Engineer: The target is a Brix domain-containing protein from the TACK group: MTILITTSRRTNQRTRRLAKELSWVIPFSIKINRGHMSLDDLRRLMYVKGFSKLIIITSRRGNPCTINFLYPSLKKFEYFLTLEIVGLKLQVDSKTHTILNEIQLRYIGGDKRIFEKLKTFIGEYLYDPLRKNGIKGYLSIREGEGHTILQFEDMDGEPIYPLLKVVLMRNELWC

The starting nanobody, numbered sequentially along its chain, is: QVQLVESGGGLVQPGRSLRLSCAASGYTISLFNMAWYRQAPGKQRELVASINVEGKAEYADSVKGRFTISRDNGKNTVYLQMNSLKPEDTAVYYCNVLFGKYWGQGTQVTVSS

Predicted structure:
Amino acid sequence: MTILITTSRRTNQRTRRLAKELSWVIPFSIKINRGHMSLDDLRRLMYVKGFSKLIIITSRRGNPCTINFLYPSLKKFEYFLTLEIVGLKLQVDSKTHTILNEIQLRYIGGDKRIFEKLKTFIGEYLYDPLRKNGIKGYLSIREGEGHTILQFEDMDGEPIYPLLKVVLMRNELWC
Amino acid sequence: QVQLVESGGGLVQPGRSLRLSCAASGYTISLFNMAWYRQAPGKQRELVASINVEGKAEYADSVKGRFTISRDNGKNTVYLQMNSLKPEDTAVYYCNVLFGKYWGQGTQVTVSS
């Protein structure tokens, strides 16, 4: 089962980098360049290639803006979860390169609705043995100051980036 | 590792009903939009029904009103109730994750006088 990760058509280097780093820490995911593809072009590509889930990162004024979790349907995409990005730290900012082949999703605090939706979309536990370079880790959902934190961690509890500070959006509003 | 086992097909007269089942293993179907597809001889496989993770269904126009997709996440099973069957519904029926690439053997449905 493969999750496709990409960006909006209007994008920038930092947004593309977030998409790439997410593909390193979410097992069974891959990043592609959006190019000029419409949403309908993406849906057709996903059908041909057999992708069942989509993550799109949008940008606004040169920065990542939202992360959207979508399922394809018969004629279009269903927006299952949309999060506004209000803070971000990347592996590139720390000069690290970590790949996870196994993650356990954990709820520690923050918006429980975000946790429950991520549990459905990603699953509580993922293990991709085909990622030979990967290590085990966690995706911990934590409370922040007016937001929820999506924190990857290794087995020792040390931070693994990307780290996302997010707020739940009611619908598929665009930036 | 993924297995999809379709069952419940058969030979029936026009106007009759069949109920198809799909037992999945290696998937936790509650995480996915699920679908039924069919493939008639000489035709491409087509999507006939889907059901999302929240239980909302969508149907191809050719089966709308006659077919009902449902899911039982506790049994890891998807169903297709096919009513008012027509000769045009004759096909091998497959279940899958919506847009999934792994296929079972399918179950034959034949609607003929």

Analyst: All structures and outcomes here come from a structure prediction model, and none has been tested experimentally.

Engineer: The first variant is p.Phe99Trp, in CDR3. What does it do?

Analyst: The binder's Phe99 rests against the target's Pro72 and helix residues Arg43, Met46 and Tyr47. The variant ranks far worse than the starting design, our reference. The model cannot place it reliably on the target, perhaps because the double ring is too bulky for this site.

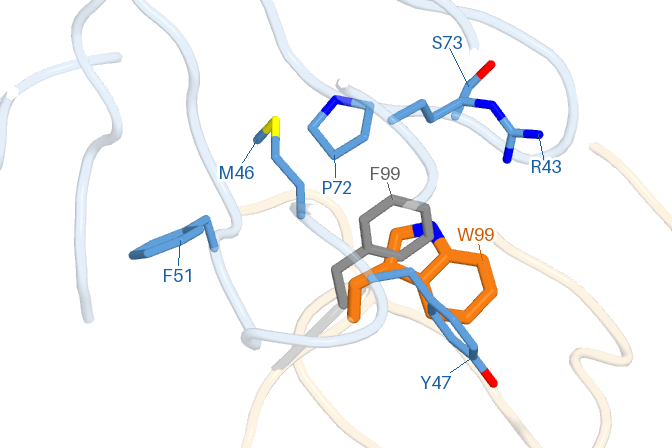
The mutation p.Phe99Trp is laid onto the reference pose near target Met46, Tyr47 and Pro72, with the old side chain gray, the new one orange and target residues blue. Dashes in these pictures mark polar contacts in a single prediction; the text counts only contacts that most of the models share.

Engineer: What about p.Phe99Tyr?

Analyst: This adds just a hydroxyl to the ring beside the target's Met46 and Tyr47. Predicted affinity decreases sharply, and no dependable binding mode emerges. The hydroxyl may lack either room or a hydrogen-bond partner.

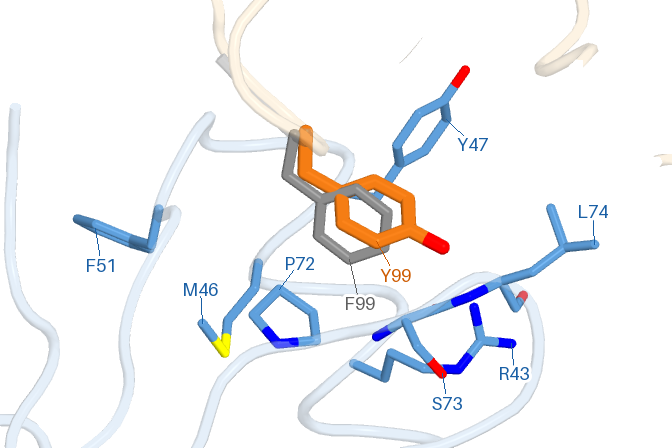
The mutation p.Phe99Tyr is overlaid on the reference pose among target Arg43, Met46, Tyr47 and Pro72.

Engineer: And p.Phe99Gly?

Analyst: That removes the ring from the same target patch. By the model, the variant is much less likely to bind, and its placement is uncertain. Glycine probably leaves a hydrophobic gap and loosens the loop.

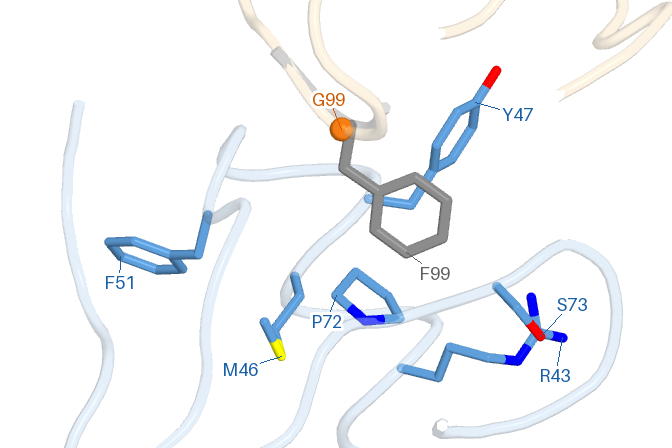
The mutation p.Phe99Gly is shown on the reference pose beside target Met46, Tyr47 and Pro72.

Engineer: How does p.Tyr27Phe+p.Asn33Gln+p.Phe99Met fare?

Analyst: Besides Phe99, this changes CDR1. There Tyr27 touches the target's Met1, while Asn33 lies against target Tyr71 and hydrogen-bonds to Glu78 and the Pro72 backbone. It ranks far worse, with no trustworthy complex. A longer amide could miss those bonds, and methionine lacks a flat face, but the effects cannot be separated.

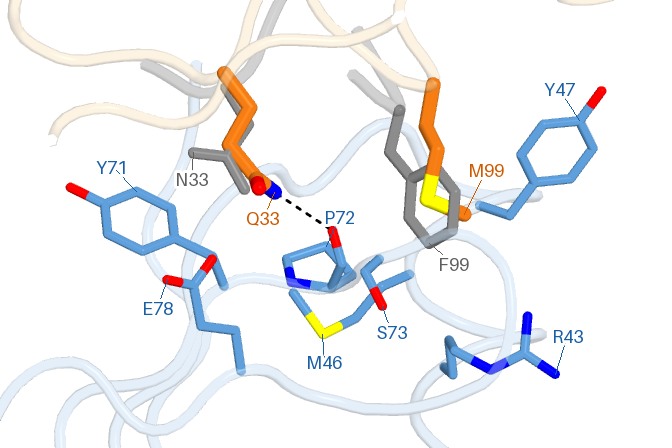
The mutations p.Phe99Met and p.Asn33Gln appear with target Met46, Tyr47, Tyr71, Pro72 and Glu78.

Engineer: What happens with p.Asn52Ile, in CDR2?

Analyst: The binder's Asn52 only grazes the target's Glu78. Predicted affinity decreases steeply, and the model settles on no clear arrangement. So light a contact hardly explains this, though a branched hydrophobic group may sit poorly beside a carboxylate.

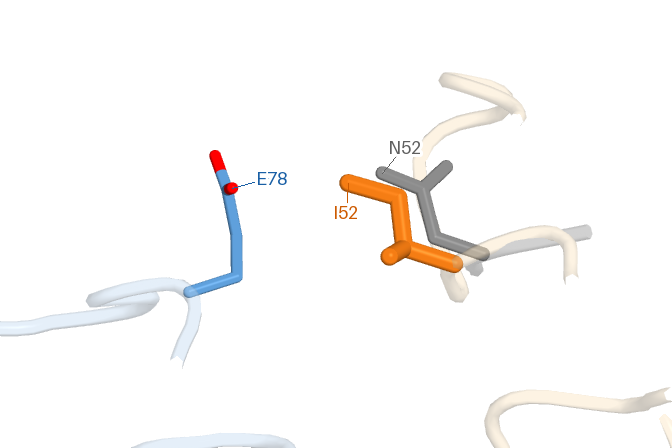
The mutation p.Asn52Ile is shown next to target Glu78.

Engineer: Back in CDR3, what about p.Phe99Leu?

Analyst: Leucine replaces the ring that meets the target's helix and Pro72. The variant ranks far below the reference and has no reliable docking position. Hydrophobicity alone seems insufficient, so the ring's shape probably matters.

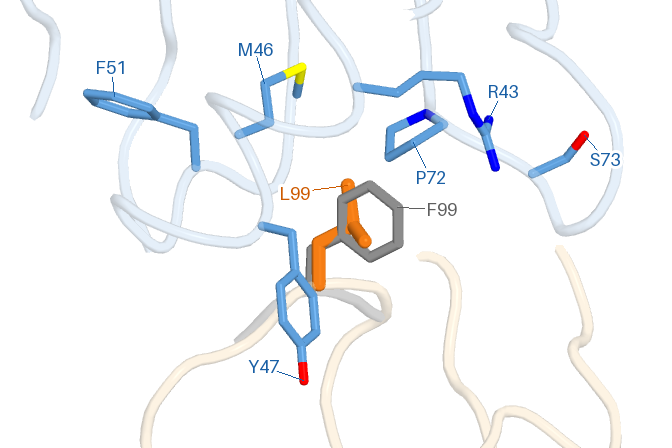
The mutation p.Phe99Leu is drawn with target Arg43, Met46, Tyr47 and Pro72.

Engineer: And p.Glu58Asp+p.Tyr59Ser+p.Phe99His?

Analyst: In CDR2, Glu58 brushes the target's Ser73 and Leu74, and Tyr59 has no lasting contact. Phe99 sits against the helix as before. The model makes this variant far less likely to bind and leaves its orientation unresolved. Histidine's smaller, polar ring may be responsible, though the other mutations could contribute.

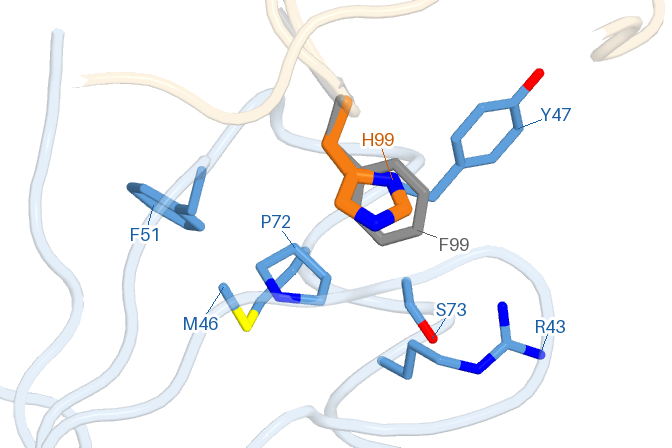
The mutation p.Phe99His is laid onto the reference pose near target Met46, Tyr47 and Pro72.

Engineer: What does p.Leu98Ile do?

Analyst: The binder's Leu98, in CDR3, touches Ser73 in a target loop. This variant ranks far better and becomes the reference. Ile98 contacts the target's Pro72 as well as Ser73, and the binder's Glu58 gains a hydrogen bond to Ser73. Branching nearer the backbone may fit this loop more snugly and steady the neighboring Phe99.

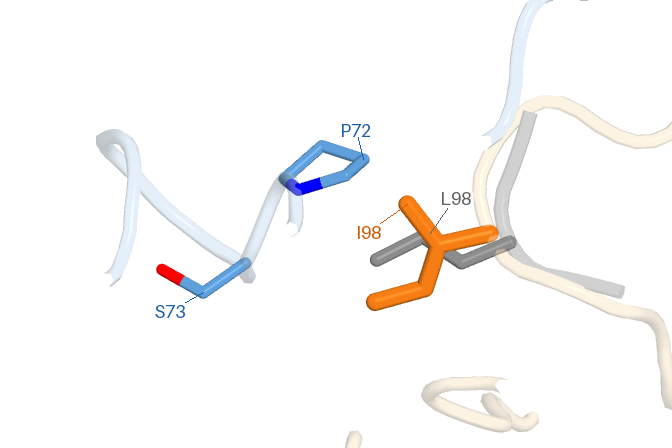
The mutation p.Leu98Ile is shown against target Pro72 and Ser73.

Engineer: With Ile98 in place, how does p.Val53Ile compare?

Analyst: Val53, in CDR2, nestles against the target's Tyr71, Phe80 and Thr120. The variant ranks worse, so the reference stays. Ile53 keeps Tyr71 and Phe80 but loses Thr120. The binder's Ile98 gains a backbone hydrogen bond to target Ser52, but its Leu31, Phe32 and Glu54 lose contact with target Gly123, Ser52 and Phe80, respectively. The extra carbon may nudge the surrounding loops out of position.

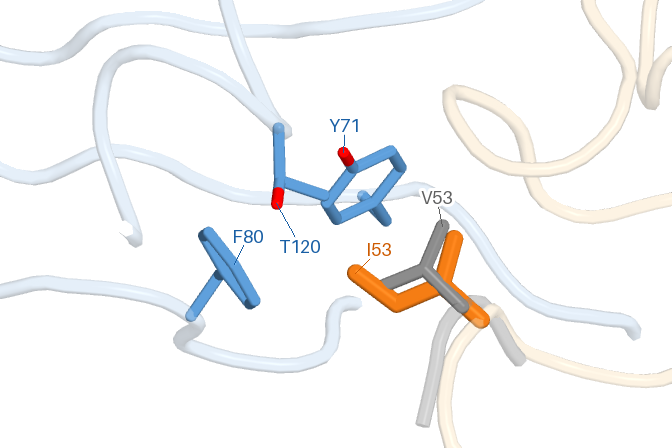
The mutation p.Val53Ile appears with target Tyr71, Phe80 and Thr120.

Engineer: And p.Val53Phe?

Analyst: This puts a ring where valine meets the target's Tyr71, Phe80 and Thr120. Predicted affinity decreases greatly, and the model finds no convincing fit. The space is probably too tight for it.

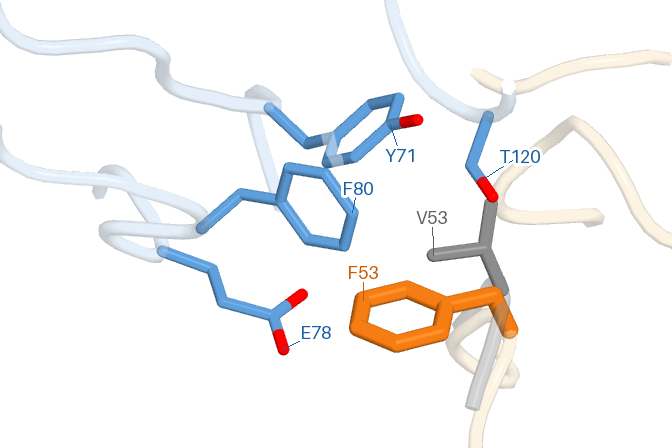
The mutation p.Val53Phe is drawn among target Tyr71, Glu78, Phe80 and Thr120.

Engineer: What about p.Ile98Val?

Analyst: Ile98 lies against the target's Pro72 and Ser73. The ranking is about the same, and the reference keeps isoleucine. Val98 retains only Pro72, and the binder's Glu58 no longer sits near the like-charged target Glu78. Valine and isoleucine both branch at the beta carbon and both reach Pro72, suggesting that shape matters more than length here.

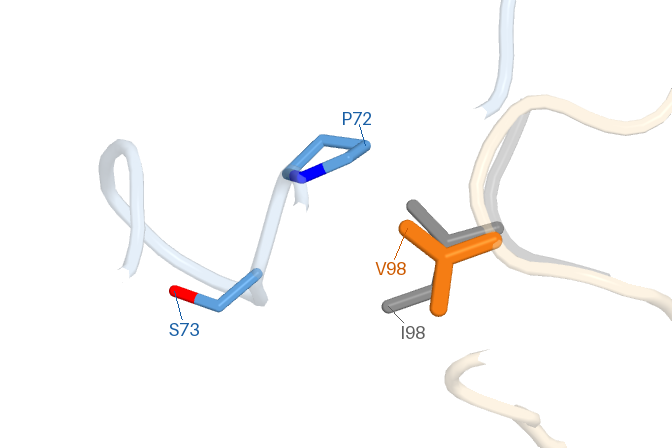
The mutation p.Ile98Val is shown beside target Pro72 and Ser73.

Engineer: How does p.Val53Tyr do?

Analyst: It brings a ring and a hydroxyl to valine's place by the target's Tyr71, Phe80 and Thr120. Binding becomes much less likely by the model, with no well-defined complex. As with phenylalanine, crowding is a plausible cause.

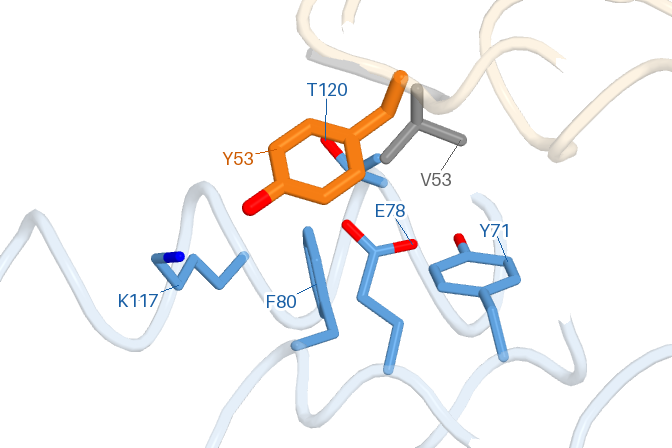
The mutation p.Val53Tyr appears with target Tyr71, Phe80, Lys117 and Thr120.

Engineer: What comes of p.Glu54Lys+p.Phe99Gly+p.Lys101Pro?

Analyst: The binder's Glu54 touches target Phe80 and forms a salt bridge with Lys117. Its Lys101 contacts target Lys49 and Gly50 and hydrogen-bonds to the Val48 backbone, while Phe99 meets the helix. The variant ranks far worse and cannot be positioned with confidence. Glycine at 99 is already very costly alone in the starting design, so this says little about the charge reversal or the proline.

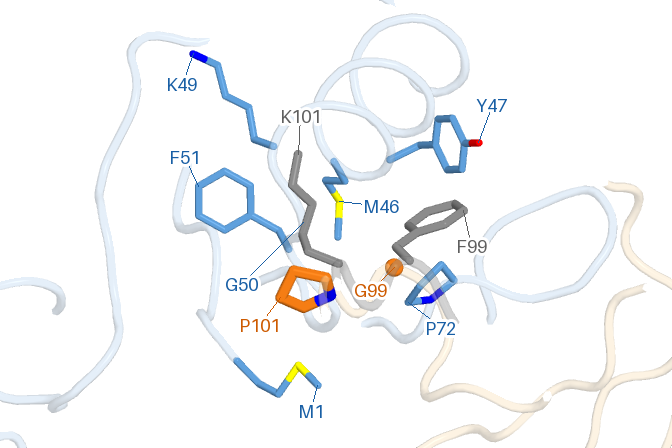
The mutations p.Phe99Gly and p.Lys101Pro are overlaid on the reference pose near target Met46, Tyr47, Lys49, Gly50 and Pro72.

Engineer: And p.Asn33His+p.Asn52Tyr+p.Phe99Asn?

Analyst: In this reference, both binder asparagines hydrogen-bond to the target's Glu78, and Asn33 also bonds to the Pro72 backbone. Phe99 covers its usual patch. Predicted affinity decreases drastically, leaving the binding geometry uncertain. Larger residues could disrupt the bonds, and asparagine could be too small and polar at 99, but no single cause is isolated.

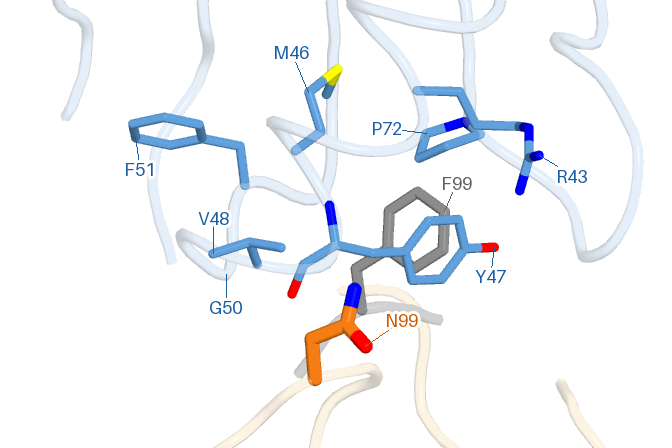
The mutation p.Phe99Asn is drawn with target Arg43, Met46, Tyr47 and Pro72.

Engineer: What about p.Phe99Pro?

Analyst: Proline replaces the aromatic contact with the target's Arg43, Met46, Tyr47 and Pro72. It ranks far worse, again without a credible placement. Its short ring probably cannot fill the site and may bend CDR3.

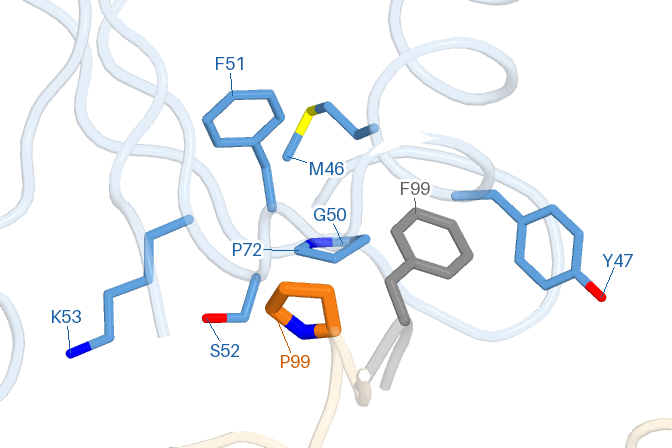
The mutation p.Phe99Pro is laid onto the reference pose beside target Met46, Tyr47 and Pro72.

Engineer: How does p.Leu31Phe+p.Ile98Phe+p.Phe99Val fare?

Analyst: Leu31, in CDR1, makes backbone hydrogen bonds to the target's Lys53 and Tyr71 and touches Thr120 and Gly123. Ile98 and Phe99 both meet target Pro72. The model rates this variant far less likely to bind and gives no dependable structure for the pair. Losing the ring at 99 may be enough, so the new phenylalanines cannot be judged separately.

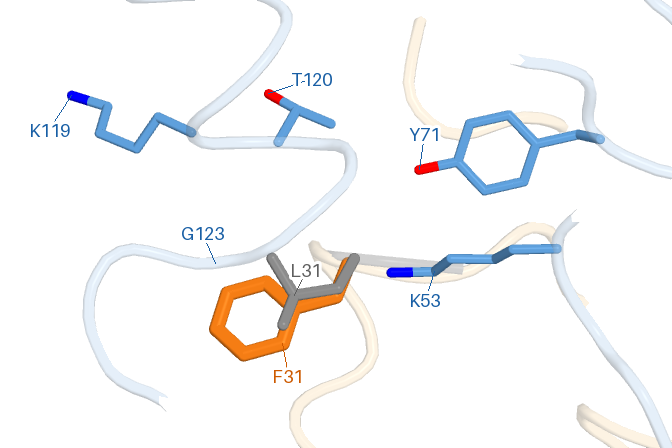
The mutation p.Leu31Phe is shown on the reference pose near target Lys53, Tyr71, Thr120 and Gly123.

Engineer: And p.Phe32Val?

Analyst: Phe32, in CDR1, lies against the target's Met1, Ser52 and Lys53. Predicted affinity decreases substantially. Val32 only skims Lys53, and the binder's Leu31 loses its backbone bond to Lys53 and its contact with target Gly123. The ring seems both to cover this surface and to hold its neighbor in place.

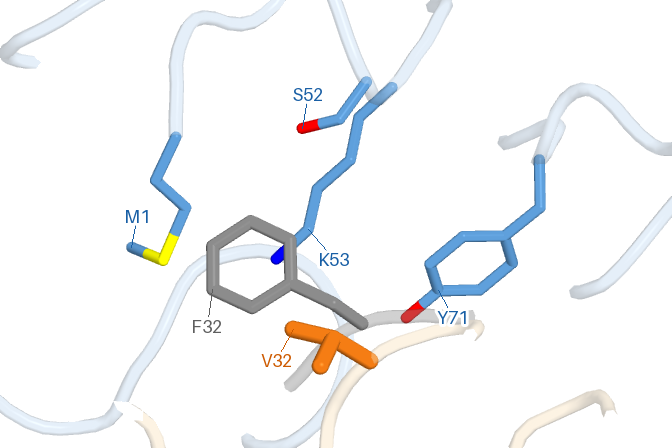
The mutation p.Phe32Val appears with target Met1, Ser52, Lys53 and Tyr71.

Engineer: What does p.Leu31Gly+p.Val53Ile+p.Ala57Gly do?

Analyst: The binder's Leu31 bonds through its backbone to target Lys53 and Tyr71 and touches Thr120 and Gly123. Val53 meets target Tyr71, Phe80 and Thr120, while Ala57, in CDR2, has no regular contact. The variant ranks better and becomes the reference.

Gly31 keeps the backbone bonds but gives up the side-chain contacts, Ile53 touches Tyr71 and Phe80, and Gly57 stays clear of the target. The binder's Val2 now meets target Met1, and its Ser50 hydrogen-bonds to the Leu74 backbone, although its Lys64 approaches the like-charged Lys75. The binder's Phe32 loses target Ser52, and its Glu54 loses Phe80 and the Lys117 salt bridge. Since isoleucine at 53 ranks worse alone, the glycines may give it room or let the loops resettle, but no one mutation can take the credit.

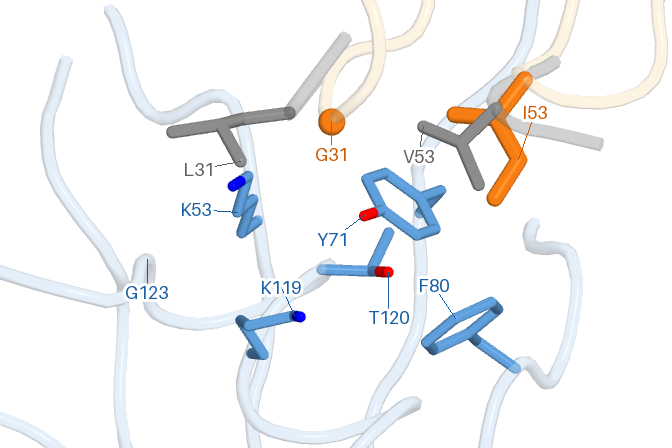
The mutations p.Leu31Gly and p.Val53Ile are drawn with target Lys53, Tyr71, Phe80, Thr120 and Gly123.

Engineer: Which design is best overall?

Analyst: The one carrying p.Leu31Gly+p.Val53Ile+p.Ala57Gly+p.Leu98Ile ranks far better than the start and has a confidently predicted interface. Its sequence is: QVQLVESGGGLVQPGRSLRLSCAASGYTISGFNMAWYRQAPGKQRELVASINIEGKGEYADSVKGRFTISRDNGKNTVYLQMNSLKPEDTAVYYCNVIFGKYWGQGTQVTVSS

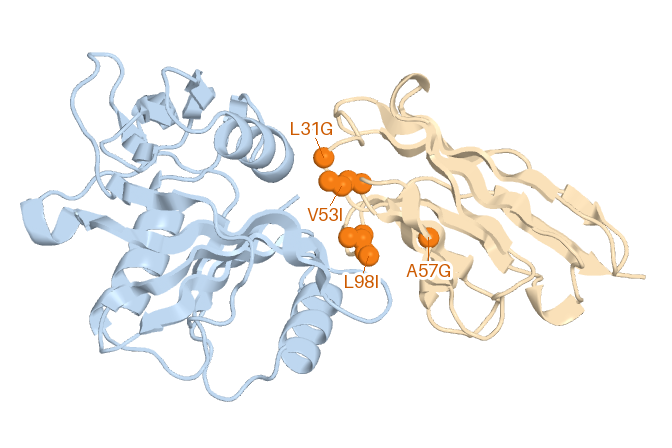
The whole final complex shows the target in pale blue and the binder in pale orange, with side chains that differ from the start as orange spheres.

Engineer: What does this target want from a binder?

Analyst: The predictions favor phenylalanine at binder position 99, against the target's Arg43, Met46, Tyr47 and Pro72. They also favor a beta-branched isoleucine or valine at 98, against Pro72, and phenylalanine at 32, over Met1 and Lys53. Binder position 53 suits a compact aliphatic residue facing target Tyr71 and Phe80: valine, or isoleucine together with glycines at 31 and 57.

The best design keeps its Asn33 and Asn52 bonded to target Glu78, though only Asn52 is tested alone. At binder position 31, the backbone bonds to target Lys53 and Tyr71 appear to matter more than the side chain. The predictions argue against replacing Phe99, even with tyrosine, and against shrinking Phe32 to valine, putting an aromatic ring at 53 or placing isoleucine at 52.